Side-chain changes in an antibody Fv against a toxin

The target is a toxin, possibly just one domain of it: MKVHPSALKHGVSQEDAAQAADWPQWIEPLDDEDDWPHRQLRLGFDTNARLLETVVLVFESGAELVIHAMPARKQFWELLP

The starting binder is an antibody Fv: VH: QVQLQESGPGLVKPSETLSLTCTVSGFSISRYNLHWVRQAPGKGLEWLGVIDDFGFITYNTPFTSRLTISVDTSKNQFSLKLSSVTAADTAVYYCAREDFFVLSHWGQGTLVTVSS VL: EIVLTQSPDFQSVTPKEKVTITCRASQSVDDYLHWYQQKPDQSPKLLIKHASTLQSGIPSRFSGSGSGTDFTLTINSLEAEDAATYYCQQSYGSLWTFGQGTKLEIK

Backbone model:
């Protein structure tokens, strides 16, 4: 999982952002299919079992890029089963 | 059909606050990163900052103490306030929409003059 | 801060000639380098995104190349309407920057 440098501005390491995005517990599409890339909100756990929110760009090729990562805000915790 | 339009006073007195609003149509501001850029007369483009689609704001370093970017999703508007202005803040101010790390749509720009 | 330095600052060119404008970044920006055209009293217009991808609606005489620190905008067979100022811009990090601009005039 590639991570754009701007995604690290909230104190989440590249390793933790990549793990949470690679192993999501929840994925919510943010864009329509006709426009590439597509943005996805992903909720996943970092290496210390902290819930992270990430935003991932999914390209037509299938490549992925994390553009946002931080500790998940409270409103997103309710998306988990 | 994507459109951005800057509005606000064209003249601001030194030491006061410059205040601008960008009104958008053809898209929801909550789905896109939105930027402010300015251009002093005869000079180049200067990036001021961005508000992302989650409401997080990044300011260009020189402006962190004077610049406020905010959004009103109910009006499909976002705003810029620059405090303690001087003649050096005289510029055309642009709002712009980001598409995948580029500024693909720009407003027409509005000139703000800082003068006594 | 990532500084973008364009060359030349100014160029006067005869129509039909090939024009090359360069942009050098103070550190690698991968392919997060974009080119804009600005005509007098107009807003900037996106030409090239991600170093080499032509924006929809832009004439094919415009092209971009490069990666890392060295980038080039090329106009093959310049037309009179291409008289404008051209800016490179990087979006590699959270702090974006523009080059100082290259002004093209038609002789």
């Amino acid at each position: 999982m590639k991570v754009h440098p701007s995604a690290l501005k909230h104190g989440v390491s590249q390793e933790d952002a990549a793990q949470a995005a690679d192993w999501p517990q929840w994925i919510e599409p943010l864009d329509d299919e006709d426009d590439w890339p597509h943005r996805q909100l992903r909720l996943g756990f970092d290496t210390n079992a902290r819930l992270l929110e990430t935003v991932v760009l999914v390209f037509e090729s299938g490549a992925e890029l994390v553009i946002h990562a931080m500790p998940a805000r409270k409103q997103f915790w309710e998306l988990l089963p | 059909q994507v459109q951005l339009q800057e509005s606000g006073p064209g003249l601001v007195k030194p030491s006061e606050t410059l205040s601008l609003t960008c009104t958008v149509s053809g898209f929801s501001i909550s789905r896109y990163n939105l930027h402010w850029v300015r251009q002093a007369p005869g000079k180049g483009l200067e990036w001021l900052g961005v508000i992302d689609d989650f409401g997080f704001i990044t300011y260009n370093t020189p402006f962190t103490s004077r610049l406020t970017i905010s959004v009103d999703t109910s009006k499909n508007q976002f705003s810029l306030k620059l405090s303690s202005v001087t003649a050096a803040d005289t510029a055309v101010y642009y709002c712009a929409r980001e598409d995948f790390f580029v500024l693909s749509h720009w407003g027409q720009g509005t000139l703000v003059t800082v003068s006594s | 801060e990532i500084v973008l330095t364009q060359s030349p600052d100014f160029q006067s060119v005869t129509p039909k000639e090939k024009v090359t404008i360069t942009c050098r970044a103070s550190q690698s920006v991968d392919d997060y380098l974009h080119w804009y055209q600005q005509k007098p009293d107009q807003s900037p217009k996106l030409l090239i995104k991600h170093a080499s991808t032509l924006q929809s609606g832009i004439p094919s005489r415009f092209s971009g190349s490069g990666s890392g620190t060295d980038f080039t905008l090329t106009i093959n067979s310049l037309e009179a309407e291409d008289a404008a100022t051209y800016y490179c811009q990087q979006s590699y990090g959270s702090l974006w920057t523009f080059g100082q601009g290259t002004k093209l005039e038609i002789k």

Numbering runs sequentially along each chain. H: and L: mark the binder's heavy and light chains, and residues without a prefix belong to the target.

The site includes a helix carrying Pro5, Ser6 and Lys9, flanked by His4 and His10. Strands supply the hydrophobic Val55, Leu57, Phe59, Leu65, Ile67 and Met70, along with Arg39 and His68, while loops add Asp31, Pro37 and Arg73. All structures and outcomes here come from computation, not experiment. Each variant is built on the incumbent, the best design so far, and compared with it.

If H:Phe101→Val is applied in CDR-H3, binding is predicted to go down. The phenylalanine lies against His4, Leu65 and Ile67, whereas the valine variant yields no reliable model of the complex. Valine is also hydrophobic, but is probably too short to span these residues. The starting design remains the incumbent.

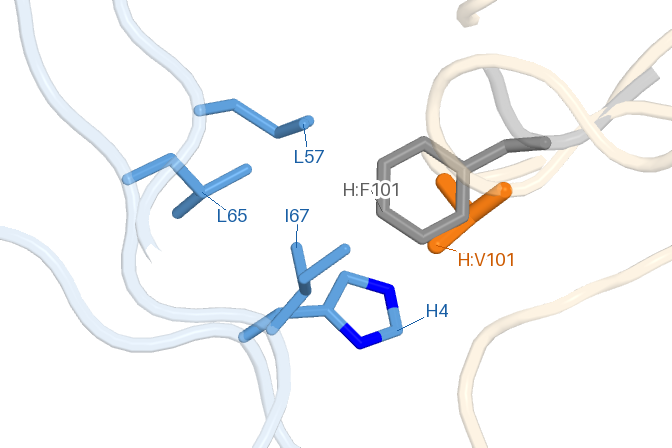
H:Phe101→Val, with the old side chain in gray, the new one in orange, and target residues His4, Leu57, Leu65 and Ile67 in blue. Dashes in these pictures mark polar contacts in a single prediction; only those that persist from model to model count as bonds in the text.

Introducing L:Tyr32→Ser into CDR-L1 decreases the predicted affinity. The tyrosine rests against His4, and with serine the binder cannot be placed with confidence. Serine retains a hydroxyl, which suggests that the missing ring is what matters against histidine. Tyrosine stays.

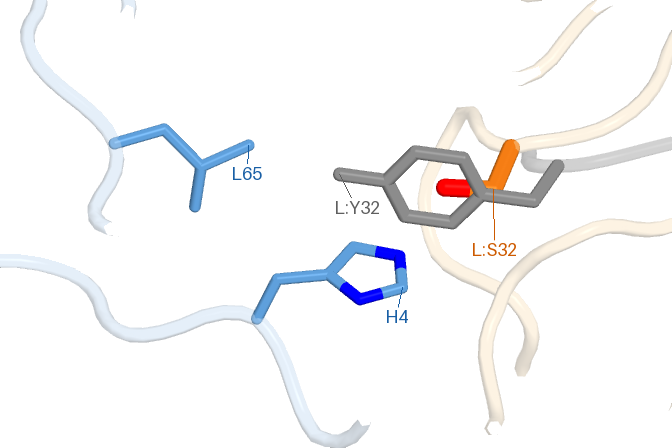
L:Tyr32→Ser, shown with target His4 and Leu65.

For H:Phe56→Met, in CDR-H2, we expect weaker binding than the incumbent's. The ring sits among His10, His68, Met70 and Arg73, while methionine gives no dependable structure. A flexible chain presumably substitutes poorly for a flat, rigid face, and the change is dropped.

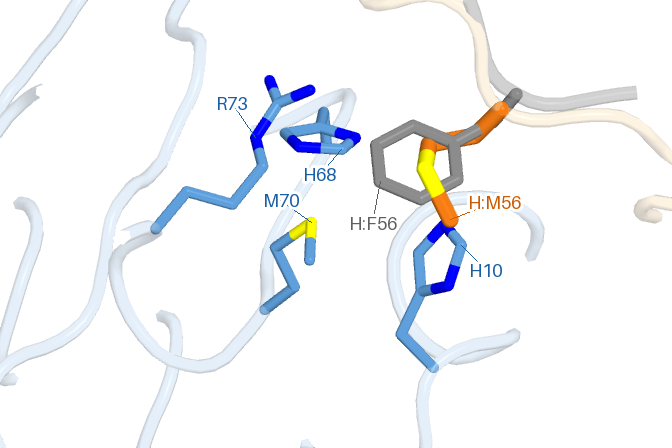
H:Phe56→Met among target His10, His68, Met70 and Arg73.

H:Asp53→Thr, also in CDR-H2, is predicted to make a better binder than the incumbent. Aspartate forms a salt bridge with Arg39, which threonine only brushes. Neighboring H:Phe54 also loses its packing against Leu41 and a backbone hydrogen bond to Arg73. These losses do not explain the gain, although a neutral side chain may cost less to strip of water. Threonine is carried forward.

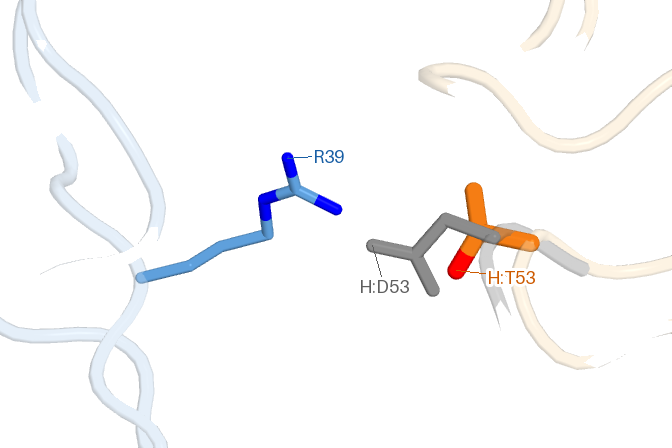
H:Asp53→Thr beside target Arg39.

Together, H:Arg31→Tyr and H:Phe56→Val read as a large loss for predicted binding. In the incumbent, H:Arg31 of CDR-H1 lies near the similarly charged Arg39, and H:Phe56 contacts His10 and Met70. The variant has no trustworthy bound structure. Losing the ring may outweigh any relief of repulsion, but the two changes cannot be separated. Neither is kept.

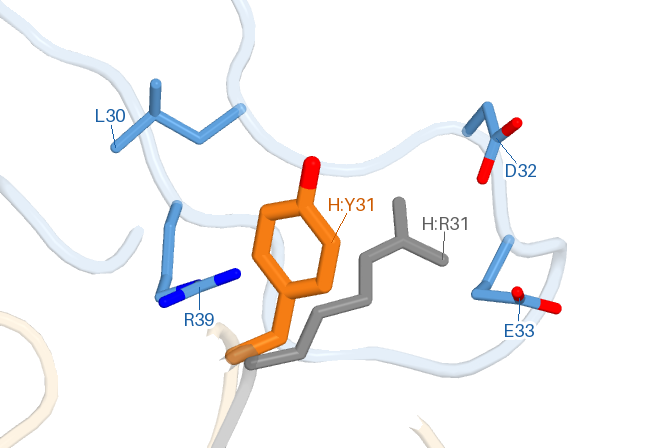
H:Arg31→Tyr, laid onto the earlier design's pose, with target Leu30, Asp32, Glu33 and Arg39.

If H:Leu34→Gly is applied in CDR-H1, computed binding stays about flat. Neither residue makes steady contact with the target, consistent with a position outside the interface. This says little about how the antibody's own stability tolerates glycine. The incumbent keeps leucine.

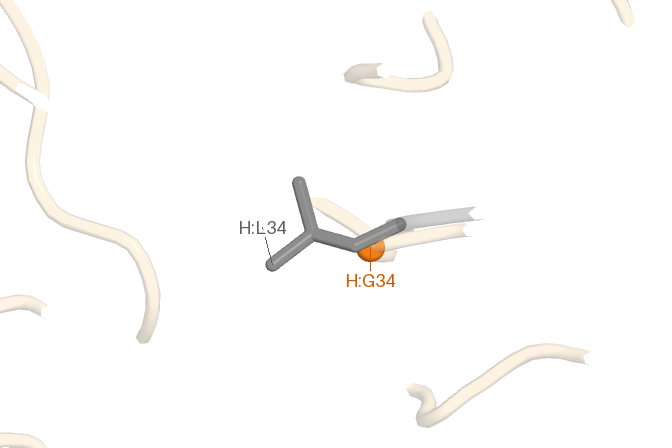
H:Leu34→Gly, with no target residue close enough to draw.

Introducing L:Ser94→Leu into CDR-L3 leaves predicted affinity essentially unchanged. Serine grazes Ser6 and Lys9 on the helix, and leucine packs against both. These are polar partners, so added hydrophobic contact plausibly earns little. Serine stays.

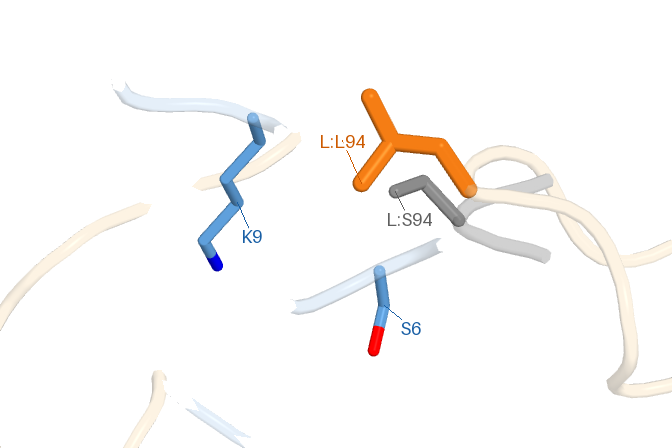
L:Ser94→Leu next to target Ser6 and Lys9.

For H:Phe56→Ile with H:Ser104→Asp, we expect much weaker binding than the incumbent's. Phenylalanine's contacts with His10 and Met70 give way to isoleucine packing against Arg73. Position H:104, in CDR-H3, has no steady target contact in either form. The lost ring is the likelier cause, though the new charge could disturb its own loop. Both changes are discarded.

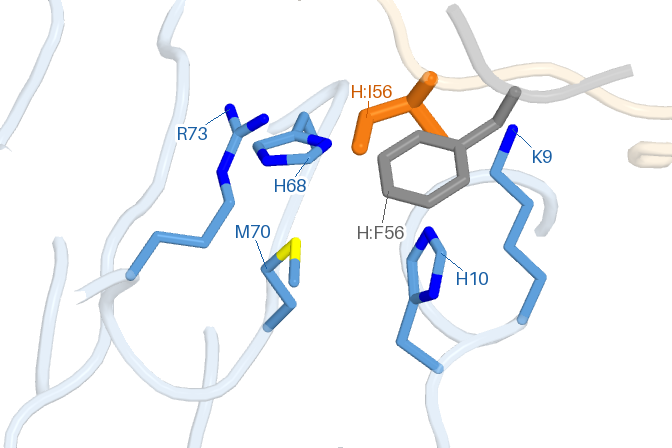
H:Phe56→Ile with target Lys9, His10, His68, Met70 and Arg73.

H:Thr58→Ala, in CDR-H2, is modelled as a poorer binder than the incumbent. Threonine touches Lys9 lightly, and alanine makes no lasting contact. So faint a contact is a thin explanation, but a polar group may be useful near this lysine. Alanine is not adopted.

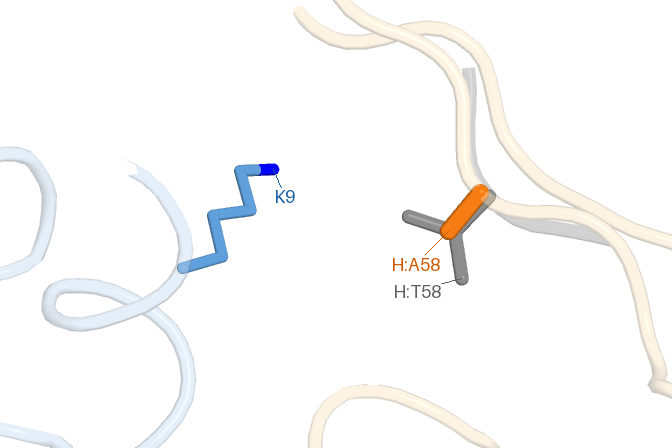
H:Thr58→Ala near target Lys9.

The pair H:Gly55→Glu and H:Thr58→Asp amounts to a predicted gain for binding. Aspartate turns the light touch on Lys9 into a salt bridge, while position H:55 makes no steady contact before or after. Charge pairing with the lysine is the natural inference, although neither change is tested alone. Both enter the incumbent.

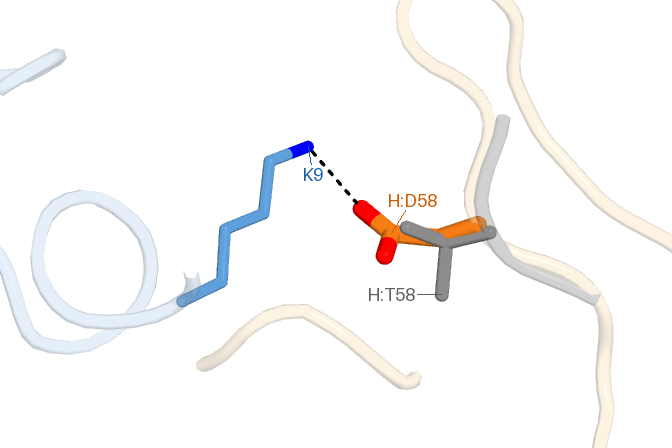
H:Thr58→Asp near target Lys9.

If L:Asp30→Glu is applied in CDR-L1, binding is expected to hold roughly level. Aspartate has no stable contact, and the longer glutamate just reaches Lys2. The charges are complementary, but such a glancing encounter apparently adds little. The incumbent stands.

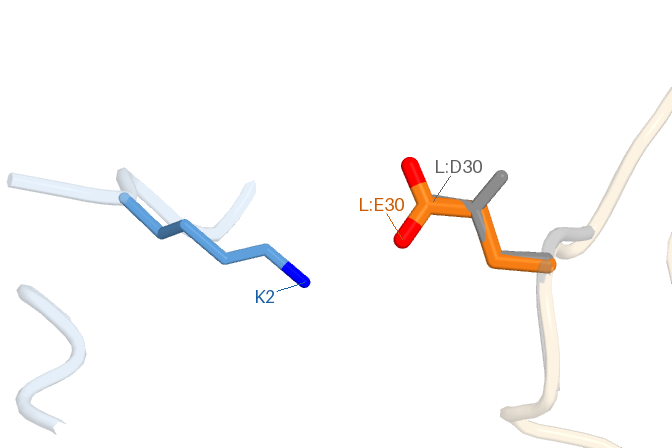
L:Asp30→Glu beside target Lys2.

Introducing H:Phe56→Ser with L:Ser94→Asn sharply decreases predicted affinity. The ring's packing against His10, His68, Met70 and Arg73 shrinks to marginal contact with Lys9 and His10. Asparagine settles against Ser6, where serine only skims Ser6 and Lys9. Either change could contribute, but every variant lacking H:Phe56 has fared worse, which points toward the ring. Neither is retained.

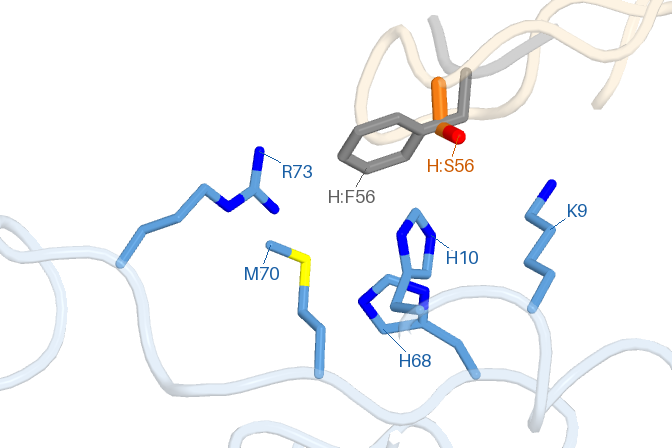
H:Phe56→Ser with target Lys9, His10, His68, Met70 and Arg73.

For L:Tyr92→Lys with L:Gly93→His, both in CDR-L3, we expect far weaker binding than the incumbent's. The tyrosine lies against Pro5 and makes a backbone hydrogen bond to His4, while the glycine lightly meets His4, Pro5 and Ser6. No convincing placement emerges for the variant. Lysine may forfeit the ring's fit against proline, or histidine may crowd the helix. The pair is rejected.

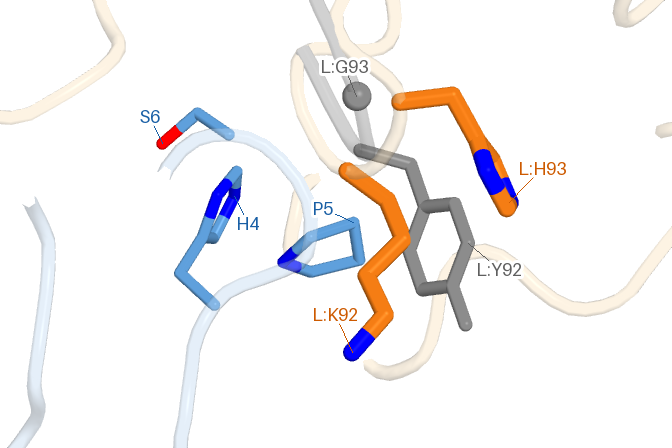
L:Tyr92→Lys and L:Gly93→His with target His4, Pro5 and Ser6.

L:Ser94→Arg is predicted to give a poorer binder than the incumbent. Serine's slight contacts with Ser6 and Lys9 become packing against Lys9. Since leucine also packs there without penalty, repulsion between positive charges is a likelier cause than bulk alone. Serine again stays.

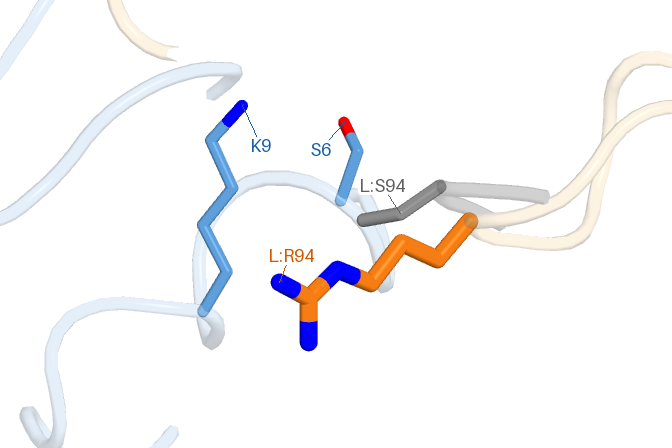
L:Ser94→Arg next to target Ser6 and Lys9.

H:Phe100→Val, in CDR-H3, comes out as a gain for computed binding. Phenylalanine contacts Pro37 and Leu57, whereas valine keeps Pro37 and exchanges Leu57 for Phe59. A compact, branched side chain may fit this hydrophobic patch more comfortably. Note that the same substitution at adjacent H:101 goes the other way. Valine is kept.

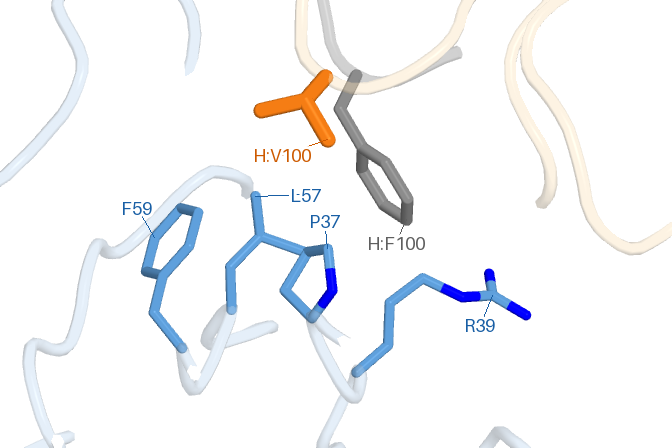
H:Phe100→Val with target Pro37, Arg39, Leu57 and Phe59.

The best design overall carries H:Asp53→Thr, H:Gly55→Glu, H:Thr58→Asp and H:Phe100→Val. Its interface is modelled with confidence, and it is predicted to bind far better than the starting design.

Its sequence is: VH: QVQLQESGPGLVKPSETLSLTCTVSGFSISRYNLHWVRQAPGKGLEWLGVIDTFEFIDYNTPFTSRLTISVDTSKNQFSLKLSSVTAADTAVYYCAREDVFVLSHWGQGTLVTVSS VL: EIVLTQSPDFQSVTPKEKVTITCRASQSVDDYLHWYQQKPDQSPKLLIKHASTLQSGIPSRFSGSGSGTDFTLTINSLEAEDAATYYCQQSYGSLWTFGQGTKLEIK

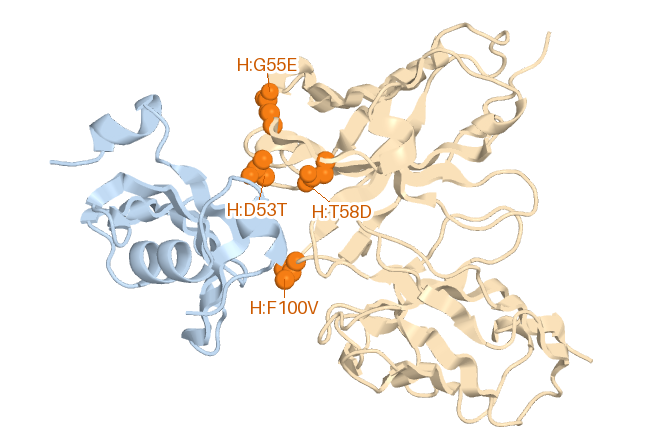
The whole final complex, with the target in pale blue, the binder in pale orange, and side chains that differ from the start as orange spheres.

Against this target, the predictions favor aromatic rings at H:Phe56, facing His10, His68, Met70 and Arg73, and at H:Phe101 and L:Tyr32, around His4. They also favor keeping L:Tyr92 and L:Gly93, which are tested only together. H:Phe54 packs against Val55, His68 and Arg73, and L:Ser91 makes a backbone hydrogen bond to His4, though neither is varied. At H:100, the smaller hydrophobic valine is preferred to phenylalanine.

Charge preferences are local. Lys9 appears to welcome acidic partners, forming salt bridges with H:Asp52 and H:Asp58 in the final model. Beside Arg39, however, the predictions prefer neutral H:Thr53, which hydrogen-bonds to it in that model. Extra contact from leucine at L:94 or glutamate at L:30 brings no evident benefit. The changes to avoid, by these predictions, are a positive charge at L:94, alanine at H:58, and removal of the rings around His4 and His10.